The target is the acyl carrier protein AcpXL from Gammaproteobacteria: MNHQDVVAKLIELVTPFAEGRALVINETTGITSELGLDSLKVMDLVVAVEDEFDISVPINALAEVRTVGDFASLIQKSAG

The starting binder is an antibody Fv: VH: EVKLLESGPGLVQPSQTLSLTCTVSGFSLTRLGVSWVRQPPGKGLEWIAAIFYDGDKSYNSALKSRLSINRDTSKSQVFLKMNSLQTEDTAIYFCTRTRASGTLDYWGPGTMVTVSS VL: DIQMTQSPPSLSASLGDKVTITCQASQDVDDFLAWYQQKPGKAPRQLIRYIRYPSLGTPSRFSGSGSGRDFSFSISNVASEDIASYYCLQSYSGSTFGAGTKLEIK

The two are predicted to dock like this:
């Protein structure tokens, strides 16, 4: 799966968290800063990503993930 | 469909080395890891060792000096070796799919290992 | 090493009961706590991951809760197919199972 395919699927997974916001989601969109995800909601997203991509999400690496694009890159790296 | 299958010798003698193989299908060992868990007859579950998606290894500290876990990703196989076997090592040995968080989401049926003189 | 103290070791319930099993970790394990069901003669099955998230196919009557060192697993509306042993697992540092809880139905 290439980067843009992962970004597209990840945008689908994050869209419910953006409900009620006037926000266009793309790979530069901030996970916590713009989508407003706190630590509990981030865990909901991690679970959704693990189920969708059937991968290991290295939870310690999430500290370096700022944007949708960063998360997509982590997903690609975890998918081998 | 995700599957894991253990294979091993069944009966071994004390002081020998146990060699177990877990053959997996439906996922890549470069995406998800494998753990070994054992269960002595009538007793609870004991985690033994893991090899993660990135090749990182973790061992039960009480058993670590006797254990070695390795993999061949091209053959979809994970190997466990345990040296210096004793009768207390008699158990069903399971392999199980392991995420980076250490959760164990799919399990093999297990293989019985009996350590008897 | 992280130790897991699971209670009770055995439990007898009537159909339709709510039962609760607990695990206490010797130190904080963050979100790395899962619950497993093992029916007699079978491999274990993961029911709950990350304290409270059901695995695929887990009936809604199973739930998990807790934080830090103290965790609970509950079965509401206990059914005959719930006859099994139940185990918690921490995976924060190495991995450690609780000693297990055997559930019997009367």
């Amino acid at each position: 799966m290439n980067h843009q395919d992962v970004v597209a699927k990840l945008i689908e997974l994050v869209t419910p968290f953006a409900e009620g916001r006037a926000l266009v989601i793309n790979e530069t969109t901030g996970i916590t800063s713009e989508l407003g995800l706190d630590s509990l909601k981030v865990m909901d997203l991690v679970v959704a990503v693990e189920d969708e991509f059937d991968i290991s999400v290295p939870i310690n690496a999430l500290a370096e993930v700022r944007t949708v694009g960063d998360f997509a890159s982590l997903i690609q790296k975890s998918a081998g | 469909e995700v599957k894991l299958l253990e294979s091993g010798p069944g009966l071994v003698q004390p002081s020998q080395t146990l060699s177990l193989t877990c053959t997996v299908s439906g996922f890549s060992l470069t995406r998800l890891g494998v753990s070994w868990v054992r269960q002595p007859p009538g007793k609870g579950l004991e985690w033994i060792a893991a090899i993660f998606y990135d090749g990182d290894k973790s061992y039960n500290s009480a058993l670590k000096s006797r254990l070695s876990i390795n993999r061949d990703t091209s053959k979809s196989q994970v190997f466990l070796k345990m040296n210096s076997l004793q009768t207390e090592d008699t158990a069903i040995y399971f392999c199980t799919r392991t995420r980076a968080s250490g959760t164990l989401d799919y399990w093999g049926p297990g293989t019985m290992v009996t350590v008897s003189s | 090493d992280i130790q897991m103290t699971q209670s009770p070791p055995s439990l007898s319930a009537s159909l339709g009961d709510k039962v609760t099993i607990t695990c206490q970790a010797s130190q904080d394990v963050d979100d790395f706590l899962a619950w497993y069901q093992q029916k007699p003669g079978k491999a274990p099955r993961q029911l709950i991951r990350y304290i409270r998230y059901p695995s695929l196919g887990t009936p809604s009557r199973f739930s998990g809760s807790g934080s830090g060192r103290d965790f609970s697993f509950s079965i509401s509306n206990v059914a005959s197919e719930d006859i099994a042993s139940y185990y918690c697992l921490q995976s924060y540092s190495g991995s450690t199972f609780g000693a297990g809880t055997k559930l019997e139905i009367k």

The site includes a helical stretch of the target where hydrophobic Leu40, Met43 and Val47 lie among acidic Asp44, Glu50 and Asp51. It continues through a loop carrying Asp54, Ile55 and Ser56, and on to Ile59. Residues are numbered sequentially along each chain, not by an antibody scheme. All structures and outcomes here come from computation, and none is measured.

## Light-chain R49H

Q: Light-chain Arg49, in the framework, forms a salt bridge with target Asp51. Does R49H weaken or strengthen predicted binding?

A: Weakens. The model cannot place this mutant reliably. Histidine is shorter and mostly uncharged, so it probably cannot keep the bridge.

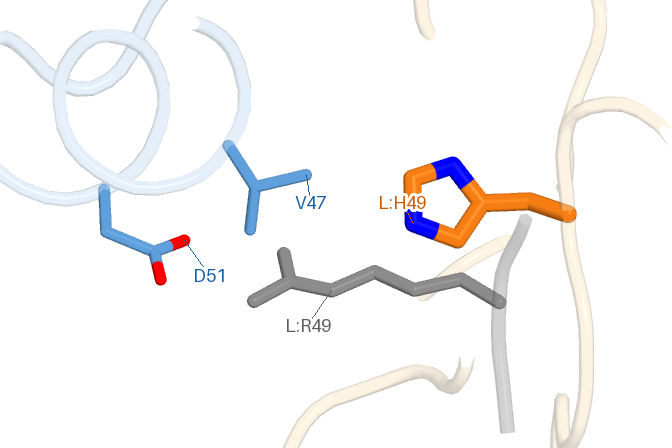
Light-chain R49H beside target Val47 and Asp51, with the old side chain gray, the new one orange and target residues blue. Throughout, dashed lines are the polar contacts of just the one model drawn; some don't hold up in repeat predictions, and the text doesn't count them.

## Heavy-chain Y53H with light-chain Y53L

Q: Heavy-chain Tyr53 in CDR-H2 rests against target Ser56. Light-chain Tyr53 in CDR-L2 lies on target Met43, Asp44 and Val47, hydrogen-bonding to Asp44. In the model, do heavy-chain Y53H and light-chain Y53L together tighten or loosen the complex?

A: They loosen the modelled complex. No dependable pose emerges, and neither replacement can be blamed alone.

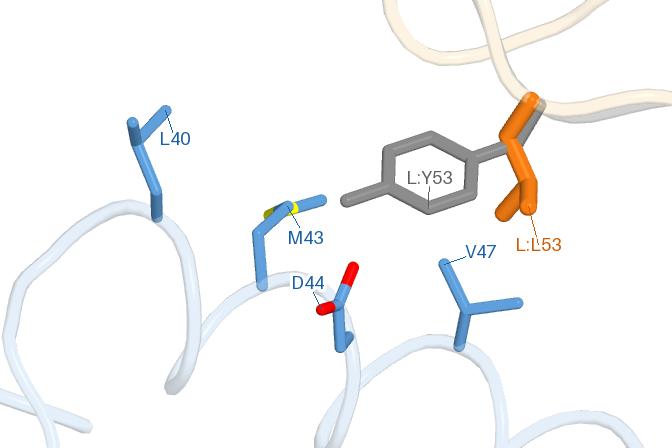
Light-chain Y53L, laid onto the earlier design's pose, with target Leu40, Met43, Asp44 and Val47.

## Light-chain F32I with Y50G

Q: Light-chain Phe32 in CDR-L1 contacts target Ile59. Light-chain Tyr50 in CDR-L2 covers target Met43, Val47 and Glu50, hydrogen-bonding to Glu50. Pick the word for predicted binding with F32I and Y50G: stronger or weaker?

A: Weaker. The binder's placement becomes uncertain. Lost aromatic surface is a plausible cause, though the share of each replacement is unknown.

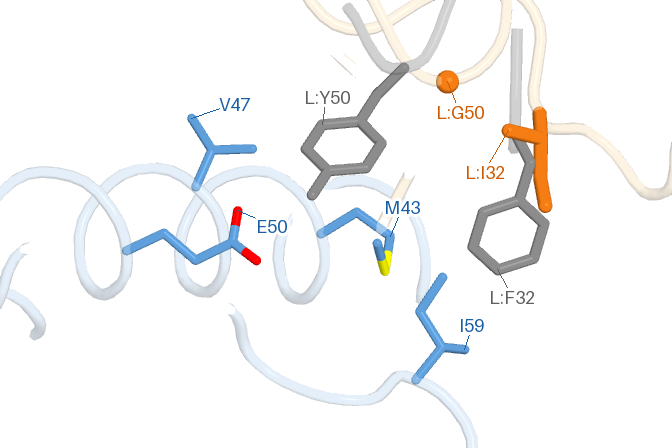
Light-chain Y50G and F32I with target Met43, Val47, Glu50 and Ile59.

## Light-chain D31I

Q: Light-chain Asp31 in CDR-L1 only grazes target Met43. Is D31I likely to strengthen binding in the model?

A: Yes, likely. Light-chain Ile31 settles against target Met43, whose nonpolar side chain presumably prefers a hydrocarbon neighbor to a carboxylate. This becomes the best design so far.

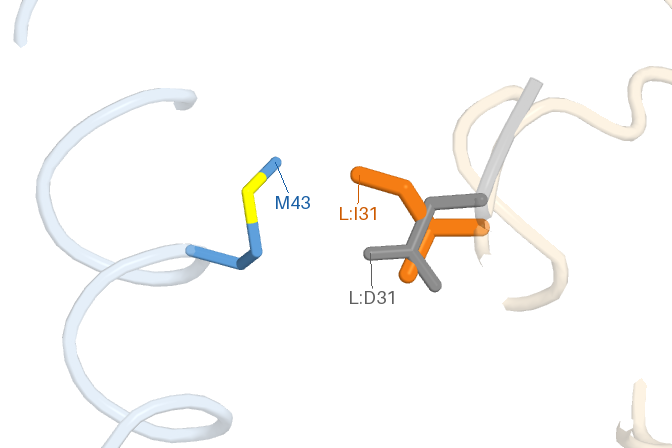
Light-chain D31I beside target Met43.

## Heavy-chain R31S with L32F

Q: In CDR-H1, heavy-chain Arg31 hydrogen-bonds through its backbone to target Ser56, and leans on target Ala79 while bonding to that residue's backbone. Heavy-chain Leu32 lies along target Asp54, Ile55 and Ser56. Do R31S and L32F together weaken or strengthen predicted binding?

A: They strengthen it, and both are carried forward. Heavy-chain Ser31 merely brushes the target, while Phe32 keeps leucine's partners, perhaps covering them more fully.

Nearby contacts shift too. Light-chain Arg49 gains a salt bridge to target Glu50, heavy-chain Arg99 moves its packing from target Glu50 to Ser56, heavy-chain Ala100 reaches target Pro58, and heavy-chain Tyr53 leaves target Ser56. The credit belongs to the pair of replacements.

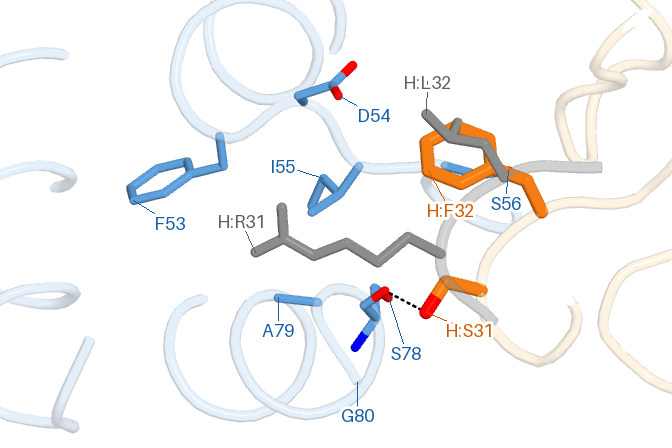
Heavy-chain R31S and L32F with target residues including Asp54, Ile55, Ser56 and Ala79.

## Light-chain R49L with R52N

Q: Light-chain Arg49 now forms salt bridges with target Glu50 and Asp51, and light-chain Arg52 in CDR-L2 pairs with target Asp44. Do R49L and R52N tighten or loosen the computed complex?

A: They loosen it greatly, leaving no trustworthy pose. Removing both positive charges probably leaves the acidic helix short of partners.

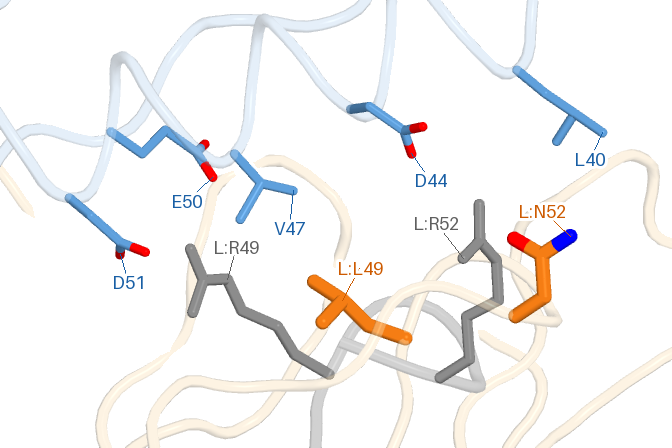
Light-chain R49L and R52N with target Leu40, Asp44, Val47, Glu50 and Asp51.

## Heavy-chain R97M

Q: Heavy-chain Arg97 in CDR-H3 makes a salt bridge with target Asp54. Which word fits the R97M mutant's predicted binding: stronger or weaker?

A: Much weaker. The model finds no convincing arrangement. Methionine keeps much of arginine's length but lacks its charge, which suggests that the salt bridge is what matters.

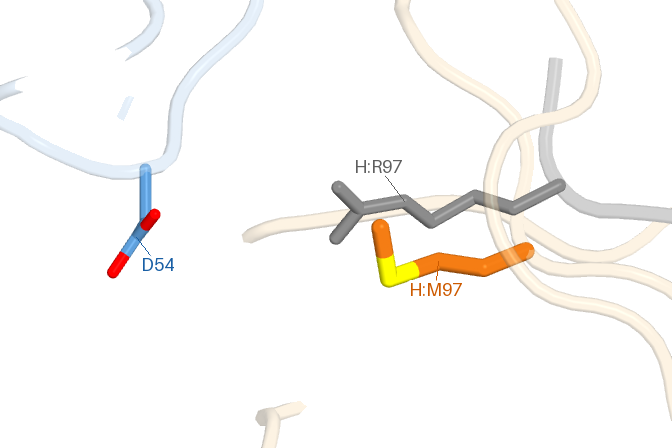
Heavy-chain R97M beside target Asp54.

## Light-chain F32W with R49F

Q: Light-chain Phe32 sits against target Ile59, and light-chain Arg49 pairs with target Glu50 and Asp51. Are F32W and R49F together likely to strengthen binding?

A: No, they are predicted to weaken it sharply, and the pose is unresolved. Every mutant lacking light-chain Arg49 fares worse, so lost charge is a likely cause, although tryptophan's bulk may contribute.

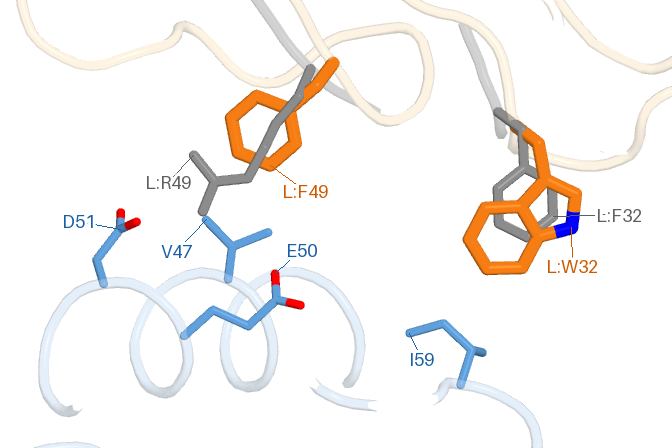
Light-chain R49F and F32W with target Val47, Glu50, Asp51 and Ile59.

## Light-chain Y50H

Q: Light-chain Tyr50 spans target Met43, Val47 and Glu50, with a hydrogen bond to Glu50. Does Y50H weaken or strengthen modelled binding?

A: Weakens, by a wide margin. Light-chain His50 retains only target Val47. Light-chain Tyr53 also loses target Met43, and heavy-chain Ala100 loses target Pro58. The smaller ring seems unable to cover the hydrophobic patch and reach the glutamate.

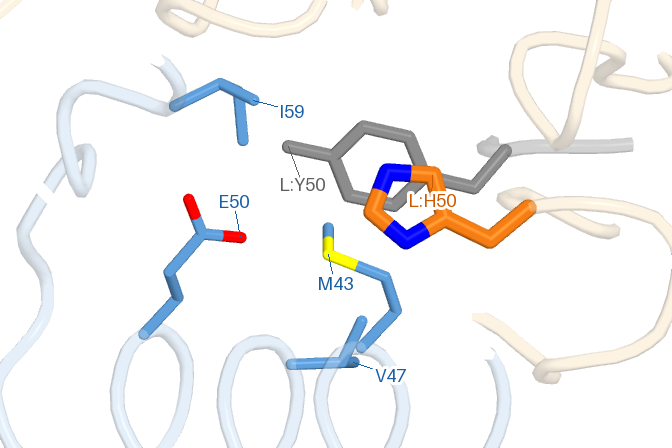
Light-chain Y50H with target Met43, Val47, Glu50 and Ile59.

## Heavy-chain F52Y

Q: Heavy-chain Phe52 in CDR-H2 has no consistent contact with the target. In the model, does F52Y tighten or loosen the complex?

A: Neither; the modelled complex holds about as well. Tyrosine makes no lasting contact either, so its hydroxyl apparently adds nothing. The replacement is not kept.

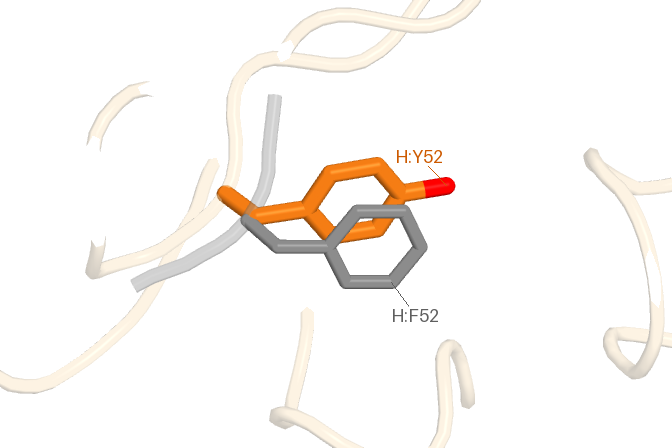
Heavy-chain F52Y, with no target residue near enough to draw.

## Light-chain Y53G

Q: Light-chain Tyr53 still lies across target Met43, Asp44 and Val47 and hydrogen-bonds to Asp44. Pick the word for the Y53G mutant's predicted binding: stronger or weaker?

A: Much stronger, making this the best design so far. Light-chain Gly53 hardly reaches target Asp44 and Val47, but light-chain Ile51 now meets target Leu40, and light-chain Arg49 presses on target Val47. Heavy-chain Arg99 regains packing against target Glu50 while losing its bridge to Asp54, and heavy-chain Ala100 releases target Pro58.

Removing the ring, or freeing the backbone, may let the neighbors fit the helix better. The earlier leucine here offers neither glycine's small size nor its flexibility, though its accompanying heavy-chain replacement clouds the comparison.

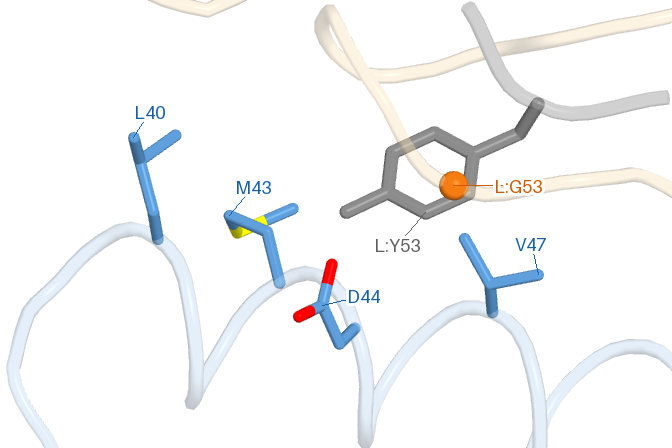
Light-chain Y53G with target Leu40, Met43, Asp44 and Val47.

## Heavy-chain K57I

Q: Heavy-chain Lys57 in CDR-H2 makes no persistent target contact. Is K57I likely to strengthen binding?

A: No, the prediction is roughly neutral. Isoleucine also finds no regular partner, which probably explains the indifference. Lysine stays.

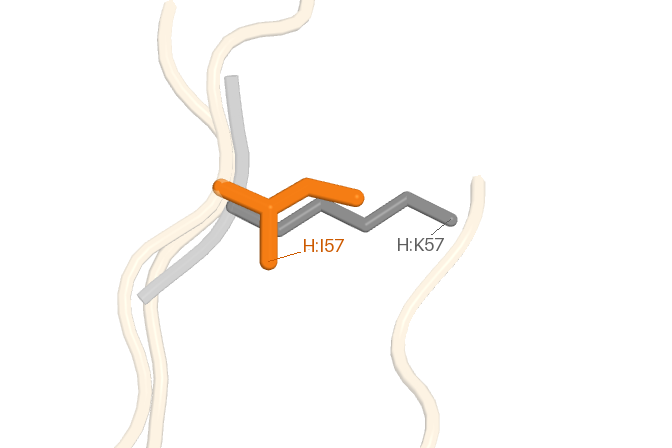
Heavy-chain K57I, with no target residue close enough to show.

## Light-chain I31D

Q: Light-chain Ile31 rests on target Met43. Does I31D, restoring the starting residue, weaken or strengthen predicted binding?

A: Weakens, so isoleucine stays. Light-chain Asp31 still contacts target Met43, so contact alone does not explain the result. Both directions of this swap suggest that a nonpolar side chain suits the methionine better than a negative charge on an already acidic face.

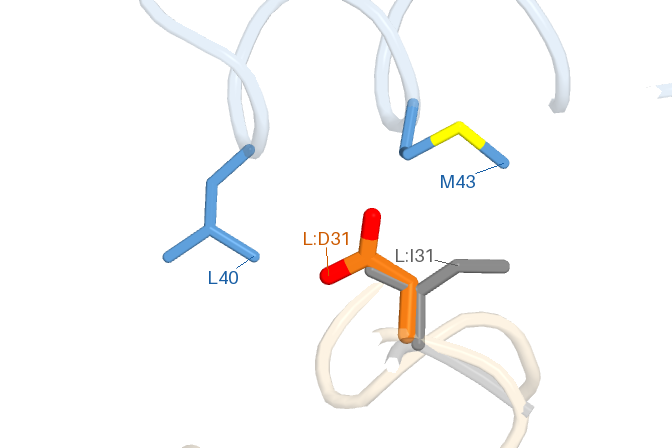
Light-chain I31D with target Leu40 and Met43.

## Heavy-chain F32N

Q: Heavy-chain Phe32 covers target Asp54, Ile55 and Ser56. Does F32N tighten or loosen the modelled complex?

A: It loosens it. Heavy-chain Asn32 just skims target Ser56, and heavy-chain Arg99 loses its packing and salt bridge with target Glu50. Light-chain Tyr50 picks up target Val46 and Ile59, apparently without compensating. A small polar side chain probably leaves the loop poorly covered.

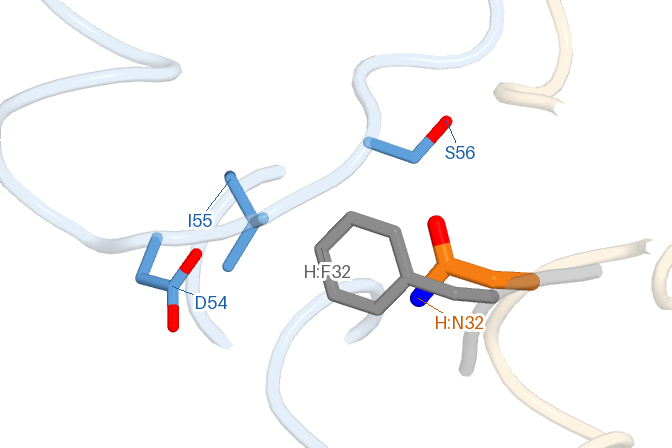
Heavy-chain F32N with target Asp54, Ile55 and Ser56.

## Light-chain P54G

Q: Light-chain Pro54 in CDR-L2 has only glancing contact with target Val47 and Asp51. Which word fits predicted binding with P54G: stronger or weaker?

A: Neither; about equal, and proline stays. Glycine is similarly peripheral. Light-chain Ile51 loses target Leu40, which suggests that this contact is dispensable.

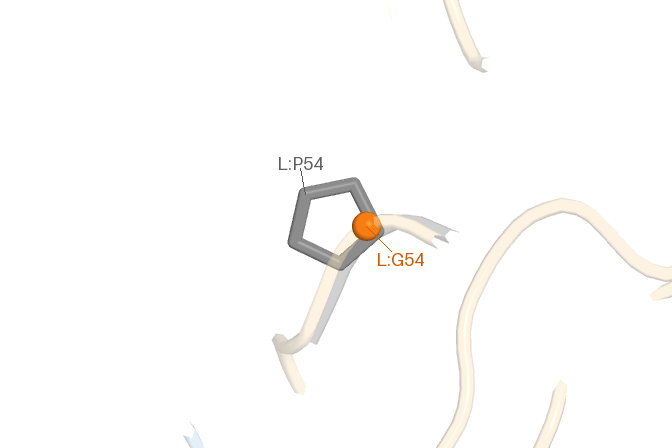
Light-chain P54G, with no target residue within drawing range.

## What the predictions favor

The best design overall is: VH: EVKLLESGPGLVQPSQTLSLTCTVSGFSLTSFGVSWVRQPPGKGLEWIAAIFYDGDKSYNSALKSRLSINRDTSKSQVFLKMNSLQTEDTAIYFCTRTRASGTLDYWGPGTMVTVSS VL: DIQMTQSPPSLSASLGDKVTITCQASQDVDIFLAWYQQKPGKAPRQLIRYIRGPSLGTPSRFSGSGSGRDFSFSISNVASEDIASYYCLQSYSGSTFGAGTKLEIK

It carries heavy-chain R31S and L32F with light-chain D31I and Y53G. Its interface is modelled with confidence, and its predicted binding is far better than the starting design's.

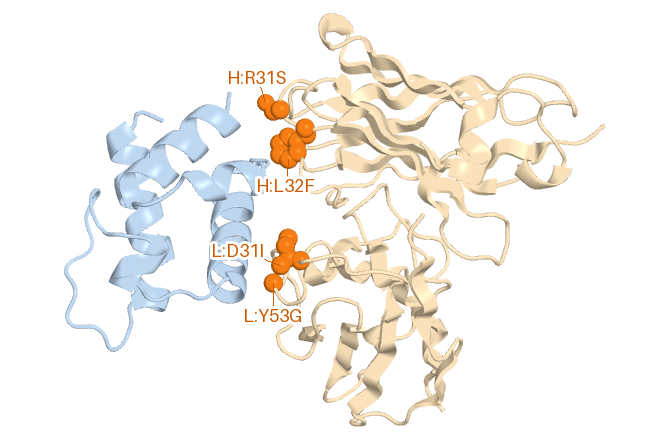
The final complex, with the target pale blue, the binder pale orange and side chains that differ from the start as orange spheres.

The predictions favor positive charge facing the target's acids. Heavy-chain Arg97 pairs with target Asp54, light-chain Arg49 and heavy-chain Arg99 with target Glu50 and Asp51, and light-chain Arg52 with target Asp44. Single replacements support heavy-chain Arg97 and light-chain Arg49 most directly.

They also favor nonpolar coverage: light-chain Tyr50 over target Met43 and Val47 with its hydrogen bond to Glu50, light-chain Ile31 on target Met43, and a large hydrophobic residue at heavy-chain position 32 against the target loop. Light-chain Phe32 covers target Ile59, though it is never tested alone. At light-chain position 53, glycine is favored over a seemingly well-connected tyrosine.

The predictions argue against neutralizing the tested arginines, shortening light-chain Tyr50, or placing an acid at light-chain position 31 or a small polar residue at heavy-chain position 32. The replacements tried at the fringe of the interface or beyond it offer little.